A single tyrosine stands out on this helical patch, the only aromatic ring in a neighbourhood of charged side chains. Around it lie two arginines and four acids, with a methionine and a threonine offering a small, less charged area. The protein is a DUF190 domain-containing protein from Acidimicrobiales, and the binder is a nanobody. Every structure and every binding effect described here is a computed estimate, and only experiments could confirm it.

Target sequence: MDEIATKVSIFFSEDDRLHHHSLHEAVLNRAKDYGVTGATVWRGIEGFGRSGHVRTSRFPDANTGLPLVVELIDSPERMEDFLMTIGDLAHGFLVTKEEVRVTRIQIPAS

Starting nanobody: QVQLVESGGGLVQVGGSLRLSCVVSGSVDEMKFLGWYRQAPGKRREMVADINSKLIAFYAGSVKGRFTISRDNAKKTSYLQMNNVKPEDTGVYYCRLRSLKEYWGQGTQVTVSS

In silico complex, binder last:
């Protein structure tokens, strides 16, 4: 039941854009079109990245630009192939990769 | 029985163009992706371009802007237009069909010379 997969996290902010679309949306949409097994966008309450500027939700009415993480999961080969397709979107951003075991819980046939 | 036949490989000068074709024969339930990989001597096979049944194309960063993939669903054919080729593009180009199973062609050699 266990499968080996690669989990990738790409660190953006809500302010990171390509043309008329935010980068996190662009990555998510490309992952969906590609058929990546799973993708989730997480929003951080506070953080900083390559700009060094702290982004925070301490002022909710002006919380645009919060930290975002796009988390992707697929087989190692498919993830490596997908990552090759997103250089135009993720160039220069922090990307982390993890090997994970994936289990799908099933109910035995009676 | 499913077969993938590549054609169009050969010798091309730096900066030149070449067009590869891959024809799928046999009965396949769903051709989810019909794309191209390449392998240079001593290197791992790497993704070049892919295209799904809705004609959405995906490219490796090293070829984006120079190569164009297209697909004719009625003819069960994928095309790779290679423009402005570089010495780094030399290798064996393989067609890959992703359906319920994955199928590979035998490969076609592309050699970029100065």

Numbering simply counts along each chain, so the nanobody positions don't follow an antibody scheme. The tyrosine is the target's Y34. Near it are the target's R30, D33, R78, E80, D81, M84, T85 and D88. In the starting model, the binder's F58, in CDR2, lies against target R30, D33, Y34 and T85, while its F33, in CDR1, also touches Y34. The binder's N52 hydrogen-bonds to the backbone of D33, and I56 rests on D33. From the framework, Y37 hydrogen-bonds to D81, M47 covers D81 and T85, G61 pairs backbone to backbone with M84, and K64 forms a salt bridge with D88. In CDR3, R96 bridges to target E77 and D81, and R98 hydrogen-bonds to Y34. This design is the first template.

The first mutant combines F33Y + F58V + R96P + R98N, touching CDR1, CDR2 and CDR3. It is predicted to impair binding severely, and the model finds no reliable pose. In the template, these four residues supply the contacts with Y34 and the salt bridges to E77 and D81. Valine is smaller than phenylalanine and not aromatic, and proline and asparagine carry no charge, so lost contact and lost charge may both matter. The four effects can't be separated, and the template stays.

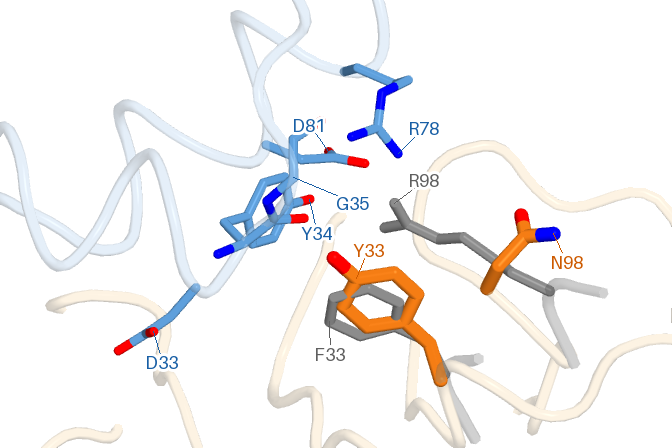
F33Y and R98N laid onto the template's pose, with target residues D33, Y34, G35, R78 and D81 (old side chains gray, new ones orange, target residues blue). These views use one predicted model apiece and draw its polar contacts as dashes; some don't hold up in repeat predictions, and the text doesn't count them.

The next mutant carries F58P + R96Q, one replacement in CDR2 and one in CDR3. The pair is predicted to be very harmful, again without a trustworthy pose. F58 had covered R30, D33, Y34 and T85, and R96 had bridged to two acids. Proline lacks the aromatic ring and glutamine lacks the charge, which probably costs contacts, though the share of each is unknown. The template is unchanged.

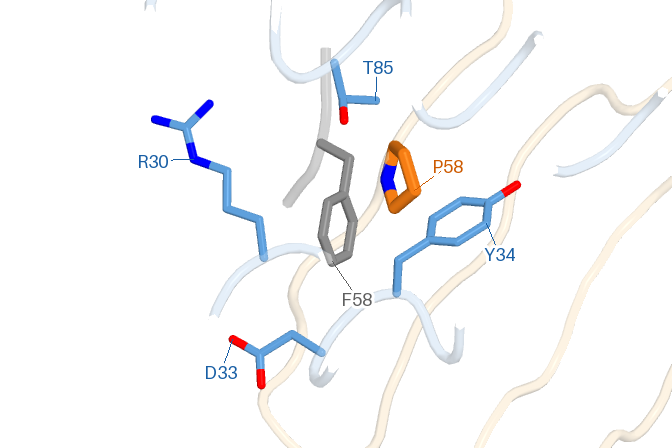
F58P beside target residues R30, D33, Y34 and T85.

L100G + E102D both fall in CDR3. Together they are predicted to boost binding, and both are carried forward into the new template. Neither L100 nor G100 has a steady contact with the target. Residue 102 stays acidic and stays near the target's E77, a like charge, before and after. The contacts therefore don't explain the gain, nor do they show which replacement brings it.

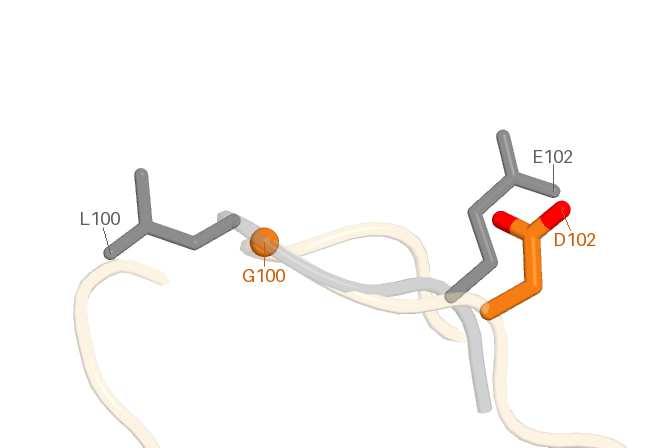
L100G and E102D in CDR3, with no target residue close enough to be drawn.

F58W + Y59R changes two neighbours in CDR2. This mutant is predicted to bind far more weakly, and its pose can't be relied on. F58 makes the broad contact described above, while Y59 only grazes M84 and T85. Tryptophan keeps an aromatic character but is larger, and arginine adds a charge, so either could disturb the fit. The template stays as it was.

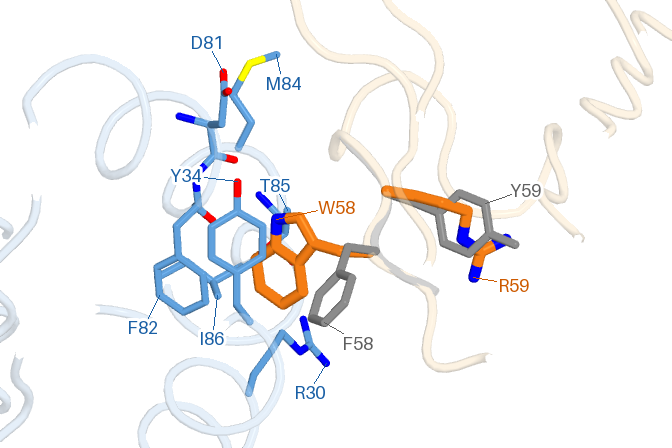
F58W and Y59R laid onto the template's pose, with target residues R30, Y34, D81, F82, M84, T85 and I86.

R96K is a single replacement in CDR3, one positive side chain for another. It is predicted to improve binding, and it joins the template. The arginine bridges to both E77 and D81, whereas the lysine keeps only the bridge to E77. Meanwhile the binder's R98 comes to rest against the target's R78. Keeping the positive charge near an acid plausibly helps, but one fewer salt bridge doesn't itself account for a gain.

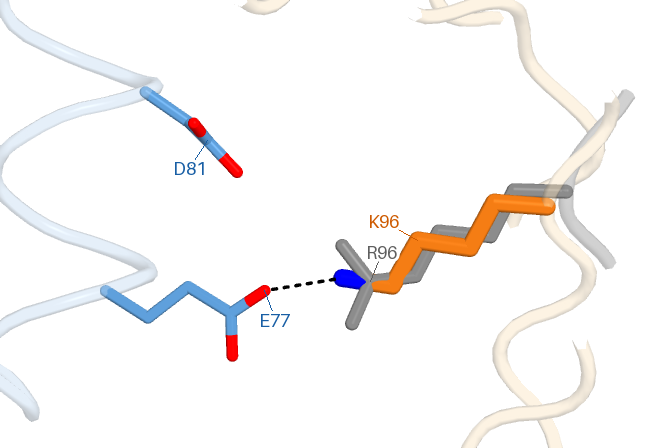
R96K beside target residues E77 and D81.

The mutant Y59R + R98Y alters CDR2 and CDR3. Binding is predicted to diminish greatly, with no dependable pose. Y59 has only a marginal contact with M84 and T85, while R98 lies along R78 despite their matching charges. The pair adds a positive charge at one position and removes one at the other, which may unsettle the interface, but the cause can't be assigned to either. The template is kept.

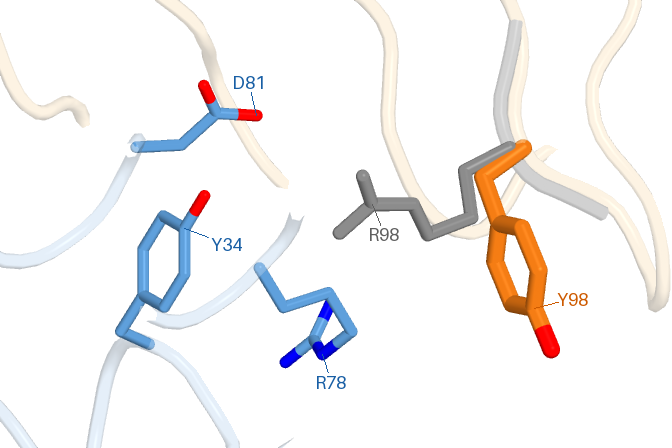
R98Y laid onto the template's pose, with target residues Y34, R78 and D81.

F58W now appears by itself. It is predicted to be highly harmful, and once more no reliable pose emerges. With nothing else changed, the loss belongs to this replacement. Phenylalanine touches R30, D33, Y34 and T85 in the template, and tryptophan, though also aromatic, is probably too large for the same space. F58 remains in the template.

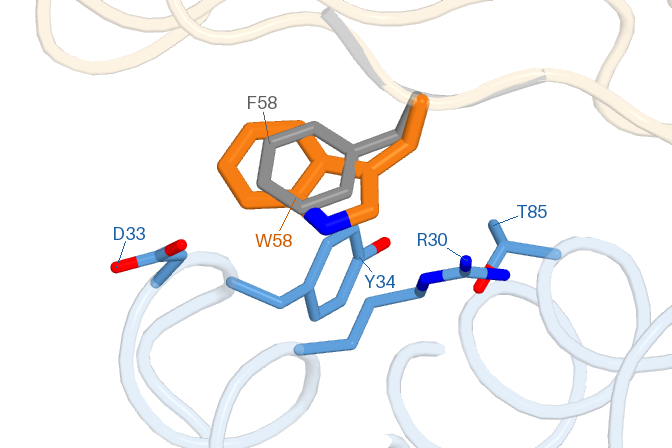
F58W laid onto the template's pose, with target residues R30, D33, Y34 and T85.

F33G + N52G strips the side chains from one position in CDR1 and one in CDR2. The mutant is predicted to bind more weakly, though its pose can still be read. Residue 33 loses its contact with Y34, and residue 52 loses its hydrogen bond to the backbone of D33. The whole pose shifts: F58 leaves R30 and D33 and moves onto M84. Glycine has no side chain to hold these contacts, a likely reason for the drift, but the two changes aren't separated. The template stands.

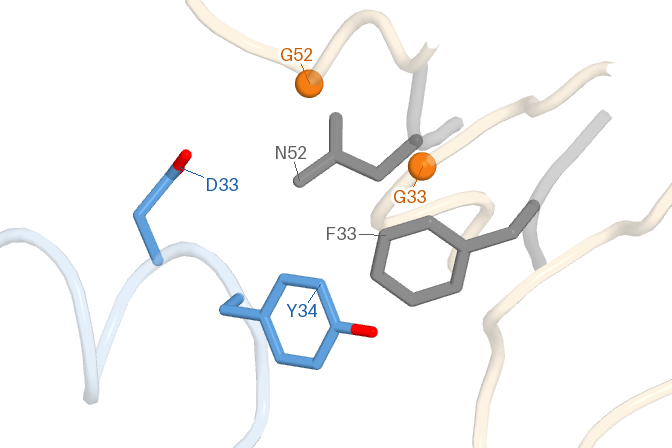
F33G and N52G beside target residues D33 and Y34.

E30D + F33S + L55G + Y59F spreads four replacements over CDR1 and CDR2. The set is predicted to be helpful, and all four pass into the template. F33 gives up its contact with Y34, and serine makes no steady one. Positions 30 and 55 have no steady contact either way, and F59 grazes M84 and T85 just as Y59 did. The contacts don't explain the improvement. They do suggest that, in this setting, the contact from F33 can be spared.

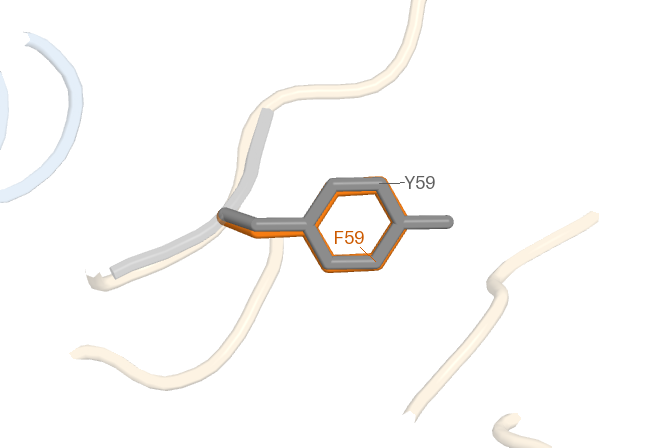
Y59F in CDR2, with no target residue close enough to be drawn.

D50W + F58R + F59V + R98K changes three CDR2 positions and one in CDR3. It is predicted to impair binding badly, and the pose is unreliable. D50 only brushes Y34 in the template, F58 makes its broad contact, and R98 lies on R78. Arginine at 58 would put a positive charge near the target's R30, a plausible source of repulsion, but four simultaneous changes hide the individual effects. The template doesn't change.

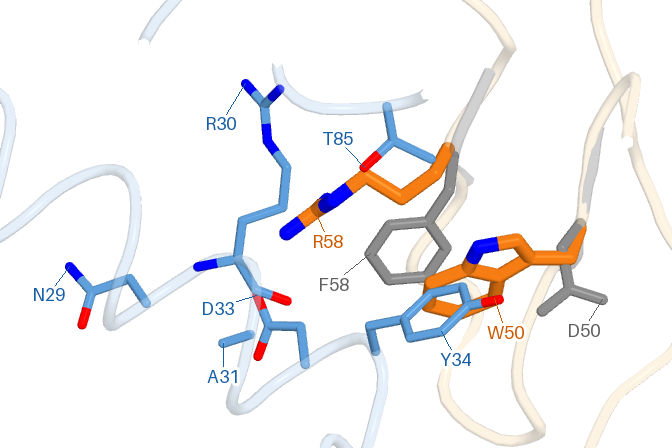
D50W and F58R laid onto the template's pose, with target residues N29, R30, A31, D33, Y34 and T85.

D50G + I56L + F59R + R98Y leaves F58 alone while changing its surroundings. Even so, the mutant is predicted to bind much more weakly, without a credible pose. I56 had rested on D33 and R98 on R78, while D50 and F59 had only slight contacts. The altered charges at 50, 59 and 98 may contribute, but none can be singled out. The template holds.

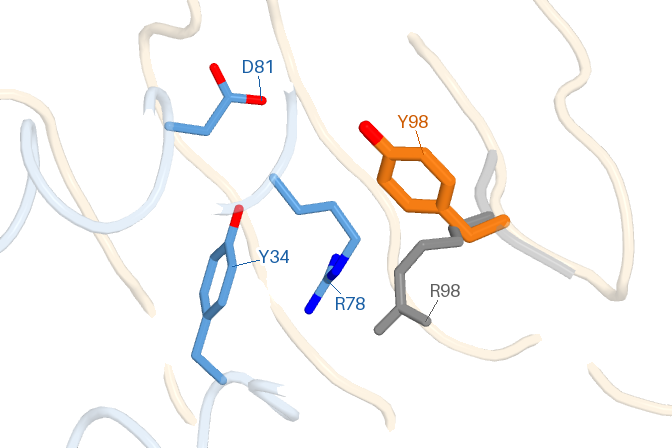
R98Y laid onto the template's pose, with target residues Y34, R78 and D81.

S53K + K101S adds a positive charge in CDR2 and removes one in CDR3. The pair is predicted to be harmless, with binding about the same. Neither position has a steady target contact before or after, which fits the small effect. The template is retained.

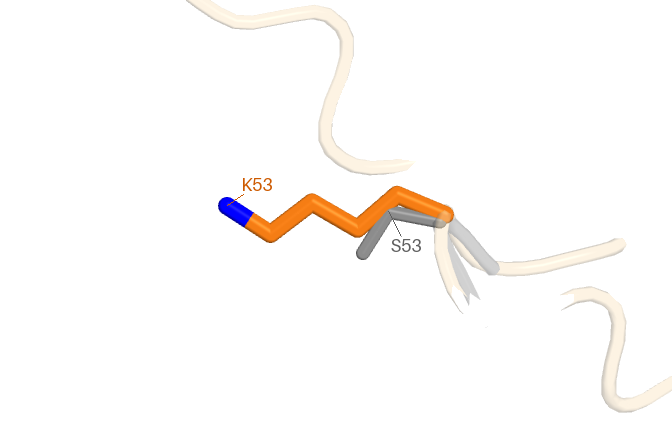
S53K in CDR2, with no target residue close enough to be drawn.

F58L + F59L replaces two neighbouring aromatic residues with leucines. Predicted binding suffers heavily, and the pose is lost. Leucine is greasy but has no ring, so it probably can't replace F58 across R30, D33, Y34 and T85. F59 has only a slight contact, yet its part in the loss isn't isolated. Both phenylalanines stay in the template.

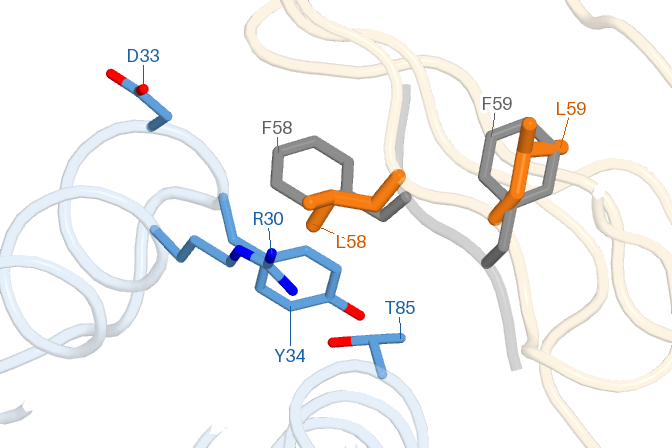
F58L and F59L beside target residues R30, D33, Y34 and T85.

K101S is tested alone in CDR3. It too is predicted to be harmless, leaving binding about level. Neither lysine nor serine holds a steady target contact here, so the loss of a positive charge has little to act on. The template keeps K101.

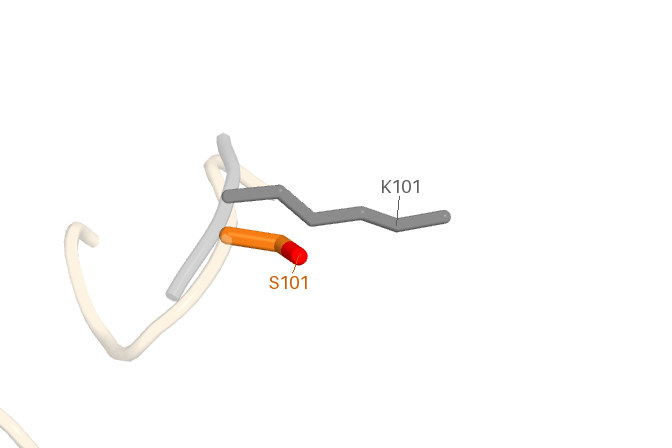
K101S in CDR3, with no target residue close enough to be drawn.

I56Y is a single CDR2 replacement, and it is predicted to diminish binding. The tyrosine still rests on D33, as the isoleucine did, but R98 no longer lies against R78. Tyrosine is larger and more polar, so it may fit less well even though the direct contact survives. I56 stays in the template.

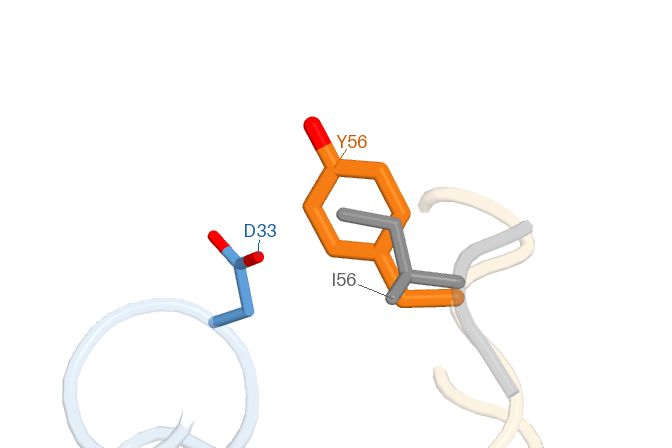
I56Y beside target residue D33.

N52R, also a lone CDR2 replacement, is predicted to be very harmful. Asparagine hydrogen-bonds to the backbone of D33, while arginine does so to the backbone of Y34 instead. M47 gains contact with M84, and R98 loses its contact with R78. Arginine's greater size and charge probably disturb the local arrangement, so a substitute hydrogen bond isn't enough. The template keeps N52.

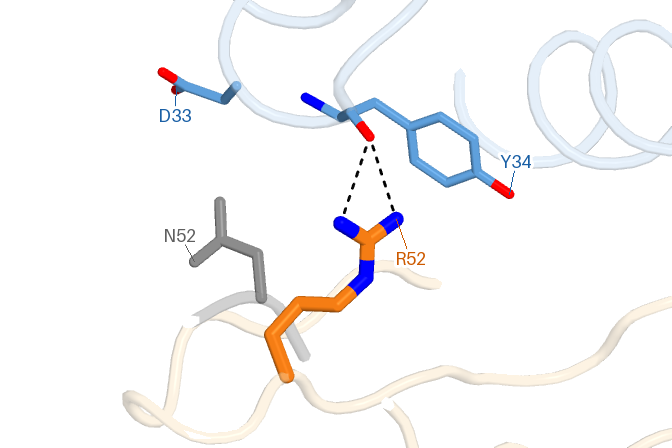
N52R beside target residues D33 and Y34.

F58A + R98K pairs a much smaller CDR2 side chain with a like-charged swap in CDR3. It is predicted to impair binding drastically, and no firm pose results. Alanine is too small to cover what F58 covers, which likely matters, although R98K was changed at the same time. The template is left as it is.

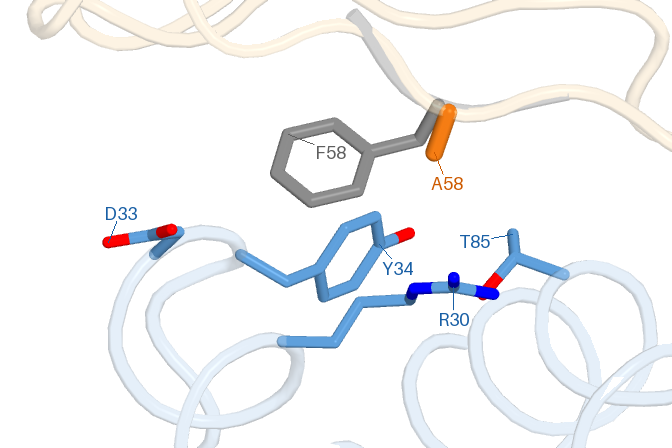
F58A laid onto the template's pose, with target residues R30, D33, Y34 and T85.

That template is the best design overall. It carries E30D, F33S, L55G, Y59F, R96K, L100G and E102D, and is predicted to bind far more tightly than the starting nanobody, through an interface modelled with moderate confidence.

Final nanobody: QVQLVESGGGLVQVGGSLRLSCVVSGSVDDMKSLGWYRQAPGKRREMVADINSKGIAFFAGSVKGRFTISRDNAKKTSYLQMNNVKPEDTGVYYCKLRSGKDYWGQGTQVTVSS

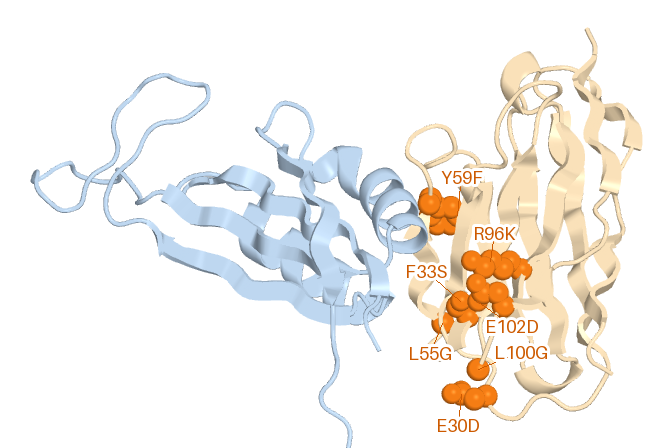
The whole final complex, with the target in pale blue, the nanobody in pale orange and the side chains that differ from the start as orange spheres.

What the predictions favor for this target is, first, a phenylalanine at binder position 58, spanning R30, D33, Y34 and T85. Tryptophan fails there on its own, and valine, proline, arginine, leucine and alanine all appear in failing combinations. Next comes a compact, neutral, polar N52 for the backbone of D33: arginine is harmful alone, and glycine is part of a weaker pair. I56 suits D33 better than tyrosine does, while leucine was tried only in a failing group.

Framework residues were never varied, but the final model uses Y37 and M47 at D81, R44 at E80, A60 and G61 at M84, and K64 at D88. Positive side chains suit the acids. Lysine is preferred to arginine at 96, although its bridge to E77 isn't among the final model's main contacts. R98 is best kept for now, since asparagine, tyrosine and lysine were tried there only within failing combinations. Phenylalanine at 59 is compatible with a strong design, while arginine there appears only in failing ones. The aromatic residue at 33 can give way to serine, at least alongside the other changes. Positions 53 and 101 seem tolerant. Above all, avoid changing the size or aromatic character of residue 58, or putting a large, charged side chain at 52.